# Mutating an antibody against a bacterial DUF4188 protein

The target is a bacterial DUF4188 domain-containing protein: MVVTQARMSAEIDGDFVVFLIGVQVNRLWKIWKWAPVFAAMPRMLDELGKHPELGLLHARGHFGLNSALMVQYWRSFEQLQAYATSQSQAHLPAWKNFNKAIGSNGDVGIWHETYLVRAGEYETVYNNMPAYGLGIAGRLRPASGRRRTAKGRLNRGDGGDQPDL

The starting antibody Fv, with each chain numbered sequentially, is: VH: DVKLVESGGGLVKLGGSLKLSCAASGFTFSIYFMSWVRQTPEKRLELVATIGGSGGSTYHPDTMKGRFTISRDNAKNTLYLQMSSLKSEDTALYYCARLSTGKYLYIDYWGQGTTLTVSS VL: DVVMTQTPLSLPVSLGDPASISCRSSQSLREYNGENLLHWYLQKPGQSPKLLIYKASNRASGVPDKFSGSGSGTDFTLKISRVEAEDQGVYFCSQTYEQPYTFGGGTKLEIK

Predicted complex (target, then binder):
């Protein structure tokens, strides 16, 4: 990982989607029931990486002692929804086992959050970081000029031709 | 096959208005960014406007801002350009253009173009 | 705005000879991952532009391998190894590094 010894900001053209999906193991001794579901994620991400037209811009996994979180950046909600629909129909064995583990006793929790982000309605800063998060999903620029402040970064893009704010 | 067909061009007086259309087929219209690009009589290419797949996100260069509005109707697979307050320098061949998918955009298909002529 | 400067403006070439077209940008077009957001288009006589090369060096689908792109940062080159009659037209470079996306002035390639 090449660290950029500077303050950087990430930008992406147009709208995008942030999708957070996570699991929490409420009873740790049952990790064998949900671990095979985690093994399926690398295959799905590899397939999405080979087919950029499907809309995934970047994904990153984070793991705790009893939890996991995947942060995903998508080009559009329509592409995210289409992929999720196709996967739920096509990959029954892993989902069948996982649904059994979730559905009966609260041993495993699952959650997701979906954020539709309009152009210009976000800001990012990376200080002494390698390319990270939106900086991988989009592109990095120095945090200078209008990008020096959070307000300037929020008002940078063409989310529509807006008057001066 | 990807197909982009522009229409609505013609002769318009200074200060007039005109709306261009672009009919799209052969791909899932709603997931692609689209642009209008014009080619002047001197053969220079200029971006006119860009719109995201959902239609909620648009970009207009400063020289077009306030006079030109890009829009789309995803149910009809149609891209639009509403032009007003037309000037002589707006005389050009206007192309409908599809942008690539992924994190880096570039034009991957162009239509045939429709001509706008602005006369005094 | 990013200014794109192409040279030469006119390029007469004998049939079968190589050709080389230069495109220079007023700022770097290189991303953190080393990719360059510079693209090449060919507009044949009477036709609309068509994509030849995207991201400096990647040939678009259906483009023969006689076309190659190279360069990085601010200086880019399109090479045609053996020019044929169907290669005539105006070649444009374009950047999508920063809005507004801009185009070079074009290079007209003609068979002598």
């Amino acid at each position: 990982m090449v660290v950029t010894q500077a303050r950087m900001s990430a930008e992406i053209d147009g709208d995008f989607v942030v999708f957070l999906i996570g699991v929490q193991v409420n009873r740790l001794w049952k990790i064998w029931k949900w671990a095979p579901v985690f093994a399926a994620m690398p295959r799905m991400l590899d397939e999405l990486g080979k087919h950029p037209e499907l809309g995934l811009l970047h994904a990153r996994g984070h793991f705790g002692l009893n939890s996991a979180l995947m942060v995903q950046y998508w080009r559009s909600f329509e592409q995210l929804q289409a992929y999720a629909t196709s996967q739920s129909q096509a990959h029954l064995p892993a989902w069948k086992n996982f649904n059994k583990a979730i559905g009966s006793n609260g041993d495993v929790g699952i959650w997701h959050e979906t954020y539709l982000v309009r152009a210009g309605e976000y800001e990012t800063v990376y200080n002494n970081m390698p390319a990270y998060g939106l900086g991988i999903a989009g592109r990095l620029r120095p945090a200078s000029g209008r990008r020096r402040t959070a307000k300037g970064r929020l008002n940078r893009g063409d989310g529509g031709d807006q008057p001066d704010l | 096959d990807v197909k982009l067909v522009e229409s609505g061009g013609g002769l318009v007086k200074l200060g007039g208005s005109l709306k261009l259309s672009c009919a799209a087929s052969g791909f899932t219209f709603s997931i692609y960014f689209m642009s209008w690009v014009r080619q002047t009589p001197e053969k220079r290419l200029e971006l006119v406007a860009t719109i995201g797949g959902s239609g909620g996100s648009t970009y207009h260069p400063d020289t077009m801002k306030g006079r030109f509005t890009i829009s789309r109707d995803n149910a009809k697979n149609t891209l639009y350009l509403q032009m007003s307050s037309l000037k002589s320098e707006d005389t050009a061949l206007y192309y409908c253009a599809r942008l690539s998918t992924g994190k880096y955009l570039y034009i991957d298909y162009w239509g045939q173009g429709t001509t706008l002529t602005v006369s005094s | 705005d990013v200014v794109m400067t192409q040279t030469p403006l006119s390029l007469p070439v004998s049939l079968g000879d190589p050709a080389s077209i230069s495109c220079r940008s007023s700022q770097s077009l290189r991303e953190y991952n080393g990719e360059n957001l510079l693209h090449w288009y060919l507009q044949k006589p009477g036709q609309s532009p068509k994509l030849l090369i995207y991201k400096a060096s990647n040939r678009a689908s259906g483009v023969p391998d006689k076309f190659s792109g190279s360069g990085s940062g601010t200086d880019f080159t399109l090479k045609i190894s053996r020019v044929e009659a169907e290669d005539q037209g105006v070649y444009f470079c374009s950047q999508t590094y920063e809005q507004p996306y801009t185009f070079g002035g074009g290079t007209k390639l003609e068979i002598k």

All structures and effects on binding described here are computed predictions, not laboratory measurements.

## Design 1

Does heavy-chain G56D + T101S weaken the interaction? No, predicted binding is essentially unaffected, so the starting antibody remains the baseline. Heavy-chain D56 replaces a backbone hydrogen bond to target R118 with a salt bridge, but repulsion from nearby target D15 may offset that. Heavy-chain S101 gives up threonine's packing against target E53.

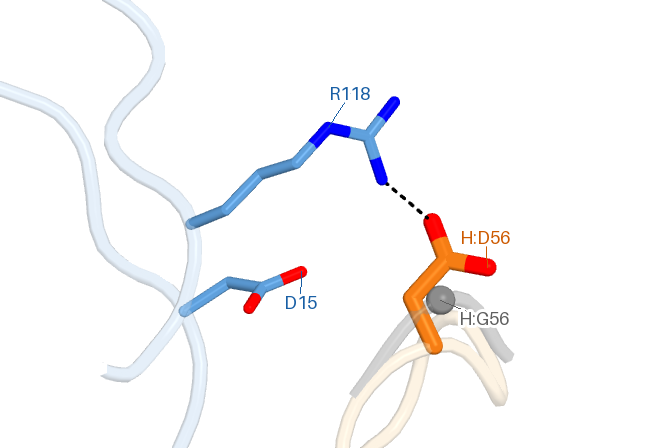
Heavy-chain G56D beside target D15 and R118, with the old residue gray, the new one orange and the target's residues blue. These views use one predicted model apiece and draw its polar contacts as dashes; the text goes by what most predictions agree on, which may be fewer bonds.

## Design 2

What's the verdict on heavy-chain S57A + light-chain Y97L? Neutral: modelled binding is about the same, and the baseline stays. Heavy-chain position 57 remains peripheral. Light-chain L97 keeps a backbone hydrogen bond to target R139 but loses tyrosine's hold on target R141, whose salt bridge to light-chain E31 also breaks. A new hydrogen bond from heavy-chain T101 to the backbone of target E53 may compensate.

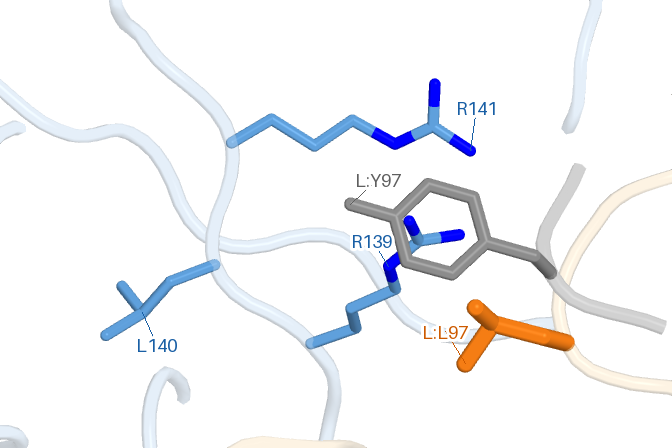
Light-chain Y97L beside target R139, L140 and R141.

## Design 3

Is heavy-chain T101K + L105Y likely to harm binding? Yes, the prediction is far worse. In the baseline, these positions rest against target E53 and D13, respectively. With the mutations, the antibody cannot be placed reliably. Lysine might seem suited to an acidic neighbor, but either larger side chain could crowd the interface.

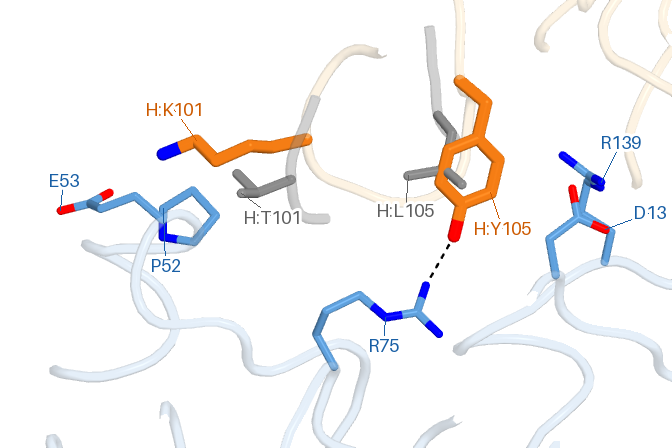
Heavy-chain T101K + L105Y with target D13, P52, E53, R75 and R139.

## Design 4

What does heavy-chain I31L + F33L do to affinity? It leaves predicted affinity about unchanged, and neither mutation is kept. Heavy-chain L31 lies against target E78 and Q79 as isoleucine does, while heavy-chain L33 retains target D13 and R75 but lets go of G14. New hydrogen bonds from heavy-chain S57 may balance a loss at heavy-chain S30.

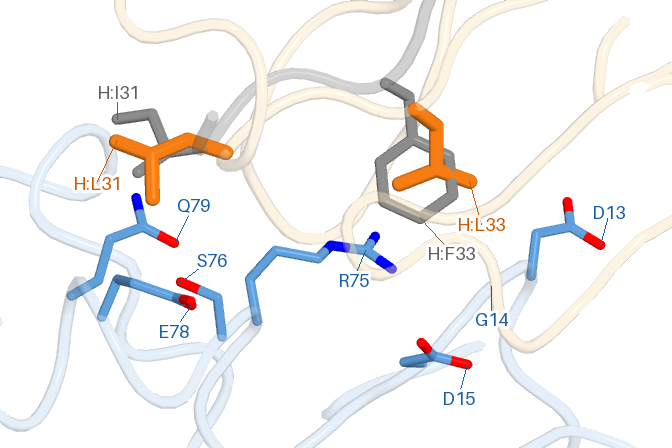
Heavy-chain I31L + F33L with target D13, G14, R75, E78 and Q79.

## Design 5

Does heavy-chain S54R + G102K weaken the interaction? Yes, predicted binding falls sharply, with no dependable binding arrangement. The original serine grazes target D15, and the glycine sits lightly by target P52, L57 and R75. There may be too little room for a long, charged side chain at one or both sites.

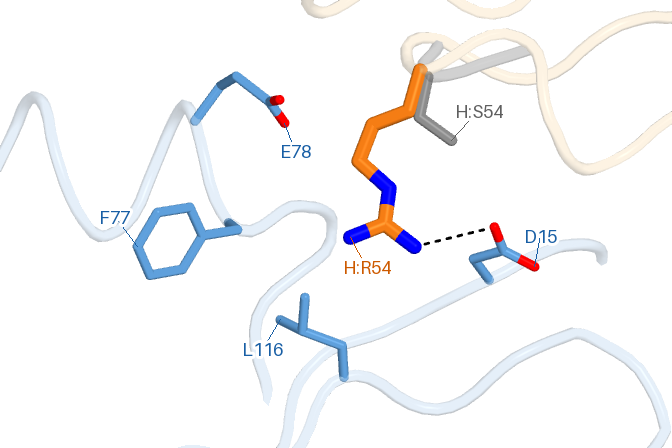
Heavy-chain S54R with target D15, F77, E78 and L116.

## Design 6

What's the verdict on heavy-chain F33Y + T58V? Unfavorable, with much weaker predicted binding. In the baseline, heavy-chain F33 nestles against target D13, G14 and R75, while heavy-chain T58 skims target residues 158–161. The mutant complex is too uncertain to show why such modest changes cost so much.

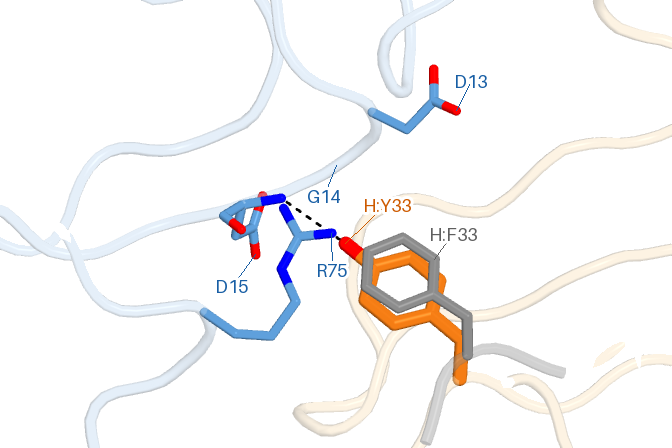
Heavy-chain F33Y with target D13, G14, D15 and R75.

## Design 7

Is heavy-chain I31F + S57N likely to harm binding? No, it is predicted to help, and this becomes the baseline. Heavy-chain F31 still covers target E78 and Q79, where a ring may offer a broader surface, and heavy-chain N57 stays marginal. Elsewhere, heavy-chain K103 meets target G138 and light-chain E31 adds a salt bridge to target R139, although heavy-chain S30 and light-chain Y101 lose hydrogen bonds. Neither mutation can be credited alone.

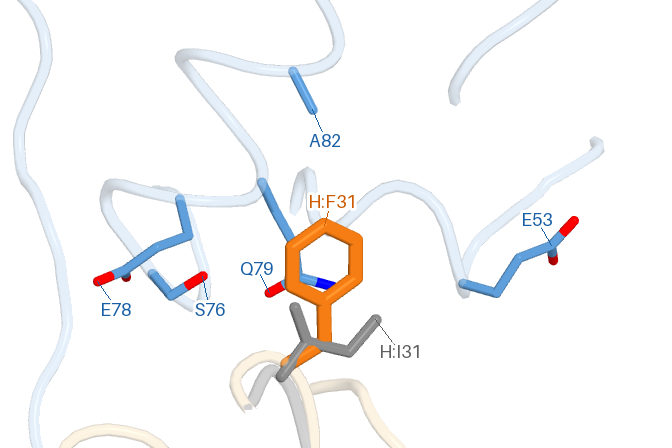
Heavy-chain I31F with target E53, S76, E78, Q79 and A82.

## Design 8

What does heavy-chain Y59F + light-chain Y32I do to affinity? It lowers predicted affinity. Heavy-chain position 59 trades a backbone hydrogen bond to target D161 for packing against target G160. Light-chain I32 keeps tyrosine's contact with target M8 and adds target L140. Losing the hydrogen bond or the light-chain ring may outweigh that extra packing.

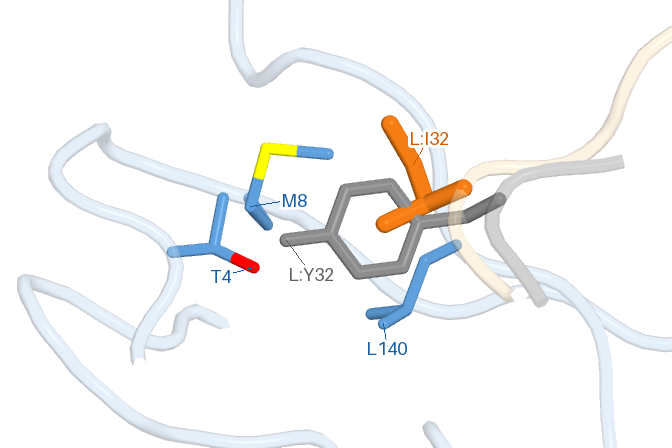
Light-chain Y32I beside target T4, M8 and L140.

## Design 9

Does heavy-chain F31L + Y59I weaken the interaction? Yes, the modelled interaction is far weaker. Heavy-chain L31 still reaches target E78 and Q79, but heavy-chain I59 loses the bond to target D161 and finds no lasting partner. The antibody shifts on the target, and heavy-chain K103 comes away from target G138. New hydrogen bonds from the light chain to target D13 apparently do not make up for this.

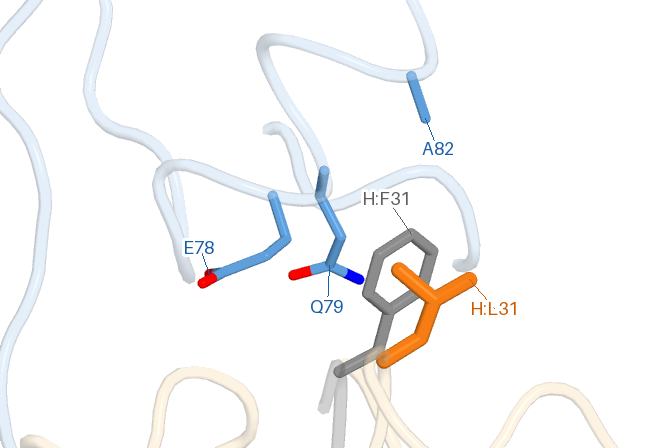
Heavy-chain F31L beside target E78, Q79 and A82.

## Design 10

What's the verdict on heavy-chain T58Y + light-chain E31V? Unfavorable: binding is expected to weaken. Heavy-chain Y58 turns a glancing contact with target G160 into a hydrogen bond between backbones. Light-chain V31, however, cannot form glutamate's salt bridges with target R139 and R141, a plausible cause of the decline.

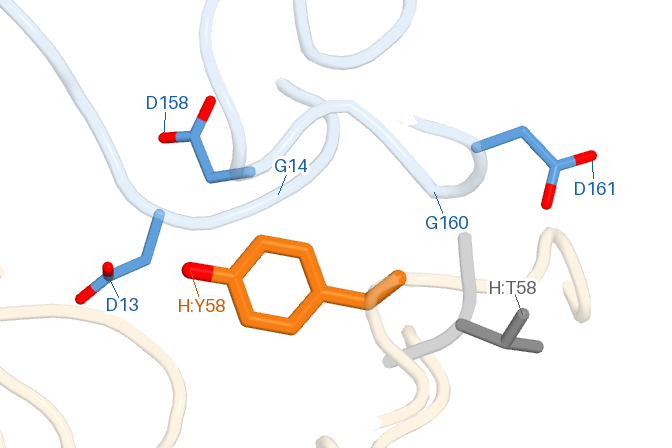
Heavy-chain T58Y with target D13, G14, D158, G160 and D161.

## Design 11

Is heavy-chain F31L + light-chain Y32I likely to harm binding? Yes, the predicted harm is large, and no trustworthy complex emerges. The pair removes the heavy-chain ring against target E78 and Q79 and the light-chain ring against target M8. Design 8 also carries light-chain Y32I and suffers less, hinting that losing both rings is especially costly.

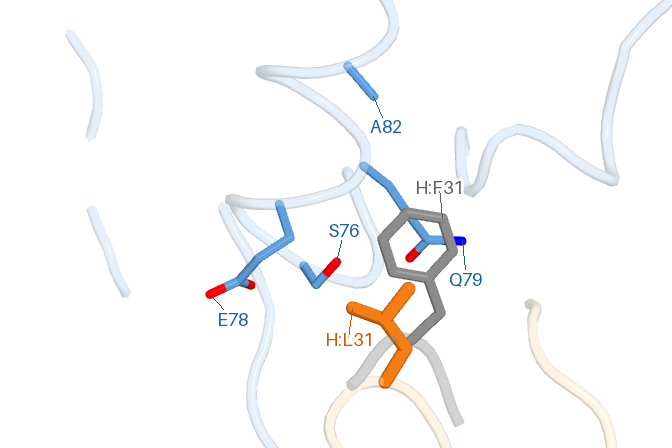
Heavy-chain F31L with target S76, E78, Q79 and A82.

## Design 12

What does heavy-chain F31I + light-chain Y32V do to affinity? It greatly lowers computed affinity. The same rings give way to smaller, branched side chains, and the antibody's position again becomes uncertain. The starting antibody accommodates heavy-chain I31 with light-chain Y32 present, so the valine or the combination may be responsible.

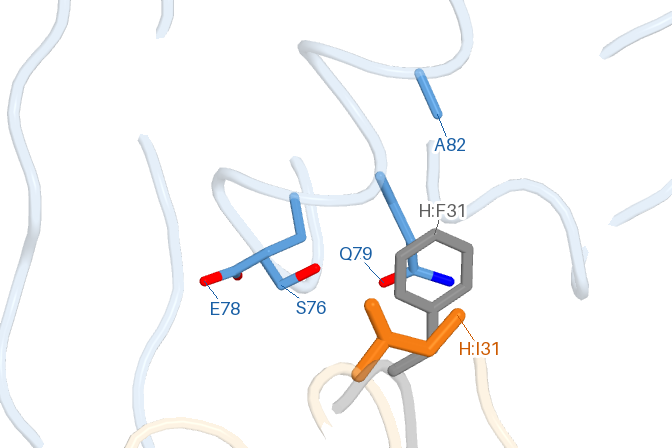
Heavy-chain F31I with target S76, E78, Q79 and A82.

## Design 13

Does heavy-chain G53S + light-chain E35D weaken the interaction? No, the modelled interaction tightens, and both mutations join the baseline. Heavy-chain S53 brushes target S76, where glycine has no stable contact, and light-chain position 35 has no regular partner in either form. The benefit may be indirect: heavy-chain F31 reaches target A82, heavy-chain N57 settles against target D15, and light-chain Y101 regains its hydrogen bond to target D13 as heavy-chain F33 leaves that residue.

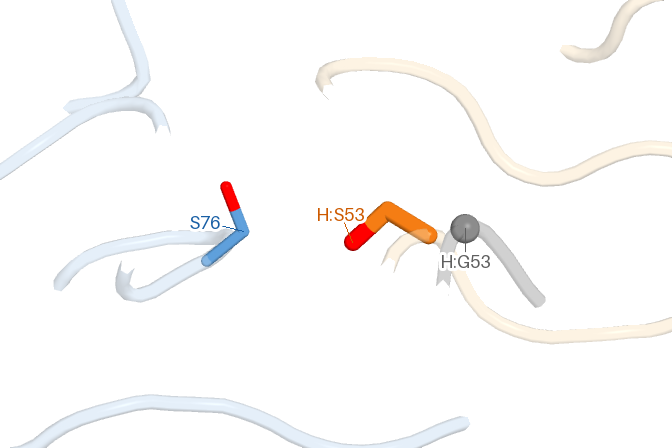
Heavy-chain G53S beside target S76.

## Design 14

What's the verdict on heavy-chain G56N + light-chain L37A? Favorable: predicted binding improves, giving a new baseline. Before and after, the heavy-chain position only grazes target D15, and the light-chain position only grazes target R139, so direct contacts explain little. Heavy-chain K103 gains a backbone hydrogen bond to target R139 and loses packing with target A137, suggesting a small loop adjustment.

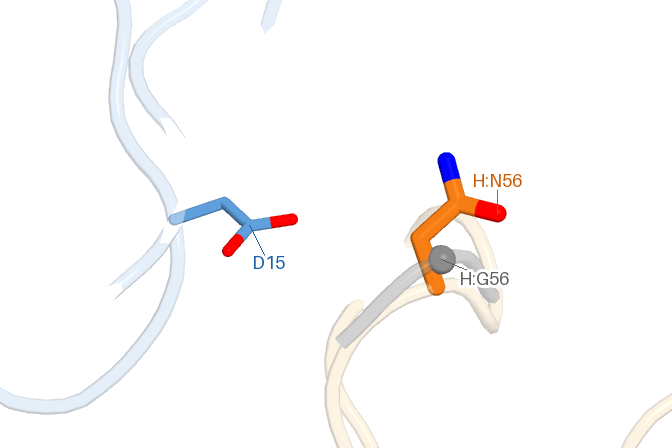
Heavy-chain G56N beside target D15.

## Design 15

Is heavy-chain F31R + F33Y likely to harm binding? Yes, predicted binding is weaker, so the baseline stands. Heavy-chain Y33 adds hydrogen bonds to target R75 and the backbone of target D15. But heavy-chain R31 loses target A82 without forming a salt bridge to target E78, and heavy-chain T101 slips off target E53. The lost packing may matter more than the new bonds.

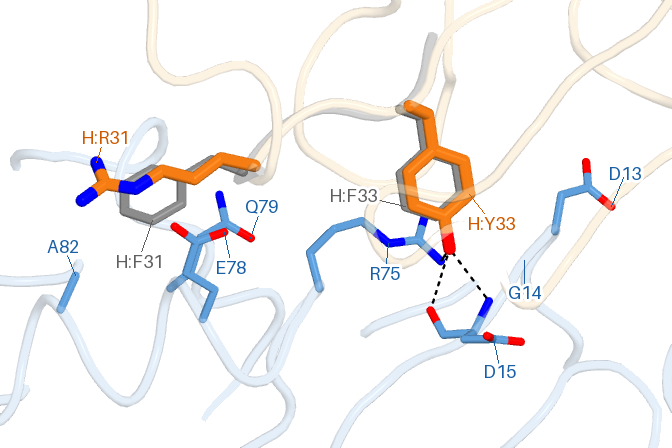
Heavy-chain F31R + F33Y with target G14, D15, R75, E78, Q79 and A82.

## What this target wants

Design 14 is the best overall, with far better predicted binding than the start. It carries heavy-chain I31F + G53S + G56N + S57N and light-chain E35D + L37A: VH: DVKLVESGGGLVKLGGSLKLSCAASGFTFSFYFMSWVRQTPEKRLELVATIGSSGNNTYHPDTMKGRFTISRDNAKNTLYLQMSSLKSEDTALYYCARLSTGKYLYIDYWGQGTTLTVSS VL: DVVMTQTPLSLPVSLGDPASISCRSSQSLREYNGDNALHWYLQKPGQSPKLLIYKASNRASGVPDKFSGSGSGTDFTLKISRVEAEDQGVYFCSQTYEQPYTFGGGTKLEIK

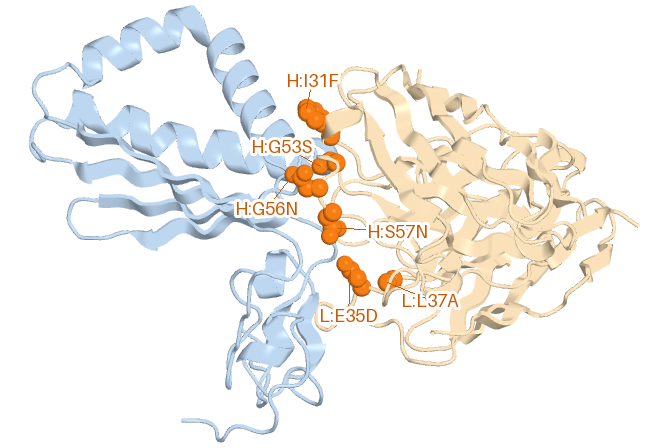
The final complex, with the target pale blue, the antibody pale orange and the side chains that differ from the start as orange spheres.

The predictions favor aromatic packing from both chains. Heavy-chain F31 lies on the target helix bearing E78, Q79 and A82, while light-chain Y32 meets the hydrophobic target strand residues M8 and L140. Heavy-chain F33 covers target G14 and R75. Leucine appears tolerable there, whereas both designs with tyrosine fare worse.

The target's basic R139 and R141 appear to want an acidic partner, supplied by light-chain E31. Heavy-chain Y104 and light-chain T96 and Y97 add packing or backbone hydrogen bonds there, although the last seems to tolerate leucine. Light-chain Q99 and Y101 engage target D13. In the heavy chain's third binding loop, the predictions favor keeping compact T101 and G102 by target E53 and R75, with heavy-chain K103 reaching the target backbone at I136 and G138.

The predictions argue against enlarging heavy-chain S54, T101, G102 or L105, replacing heavy-chain T58 or Y59, removing the charge of light-chain E31, or dropping the rings of heavy-chain F31 and light-chain Y32 together. Because the mutations come in pairs, these cautions are firmer for the combinations tried than for any single position.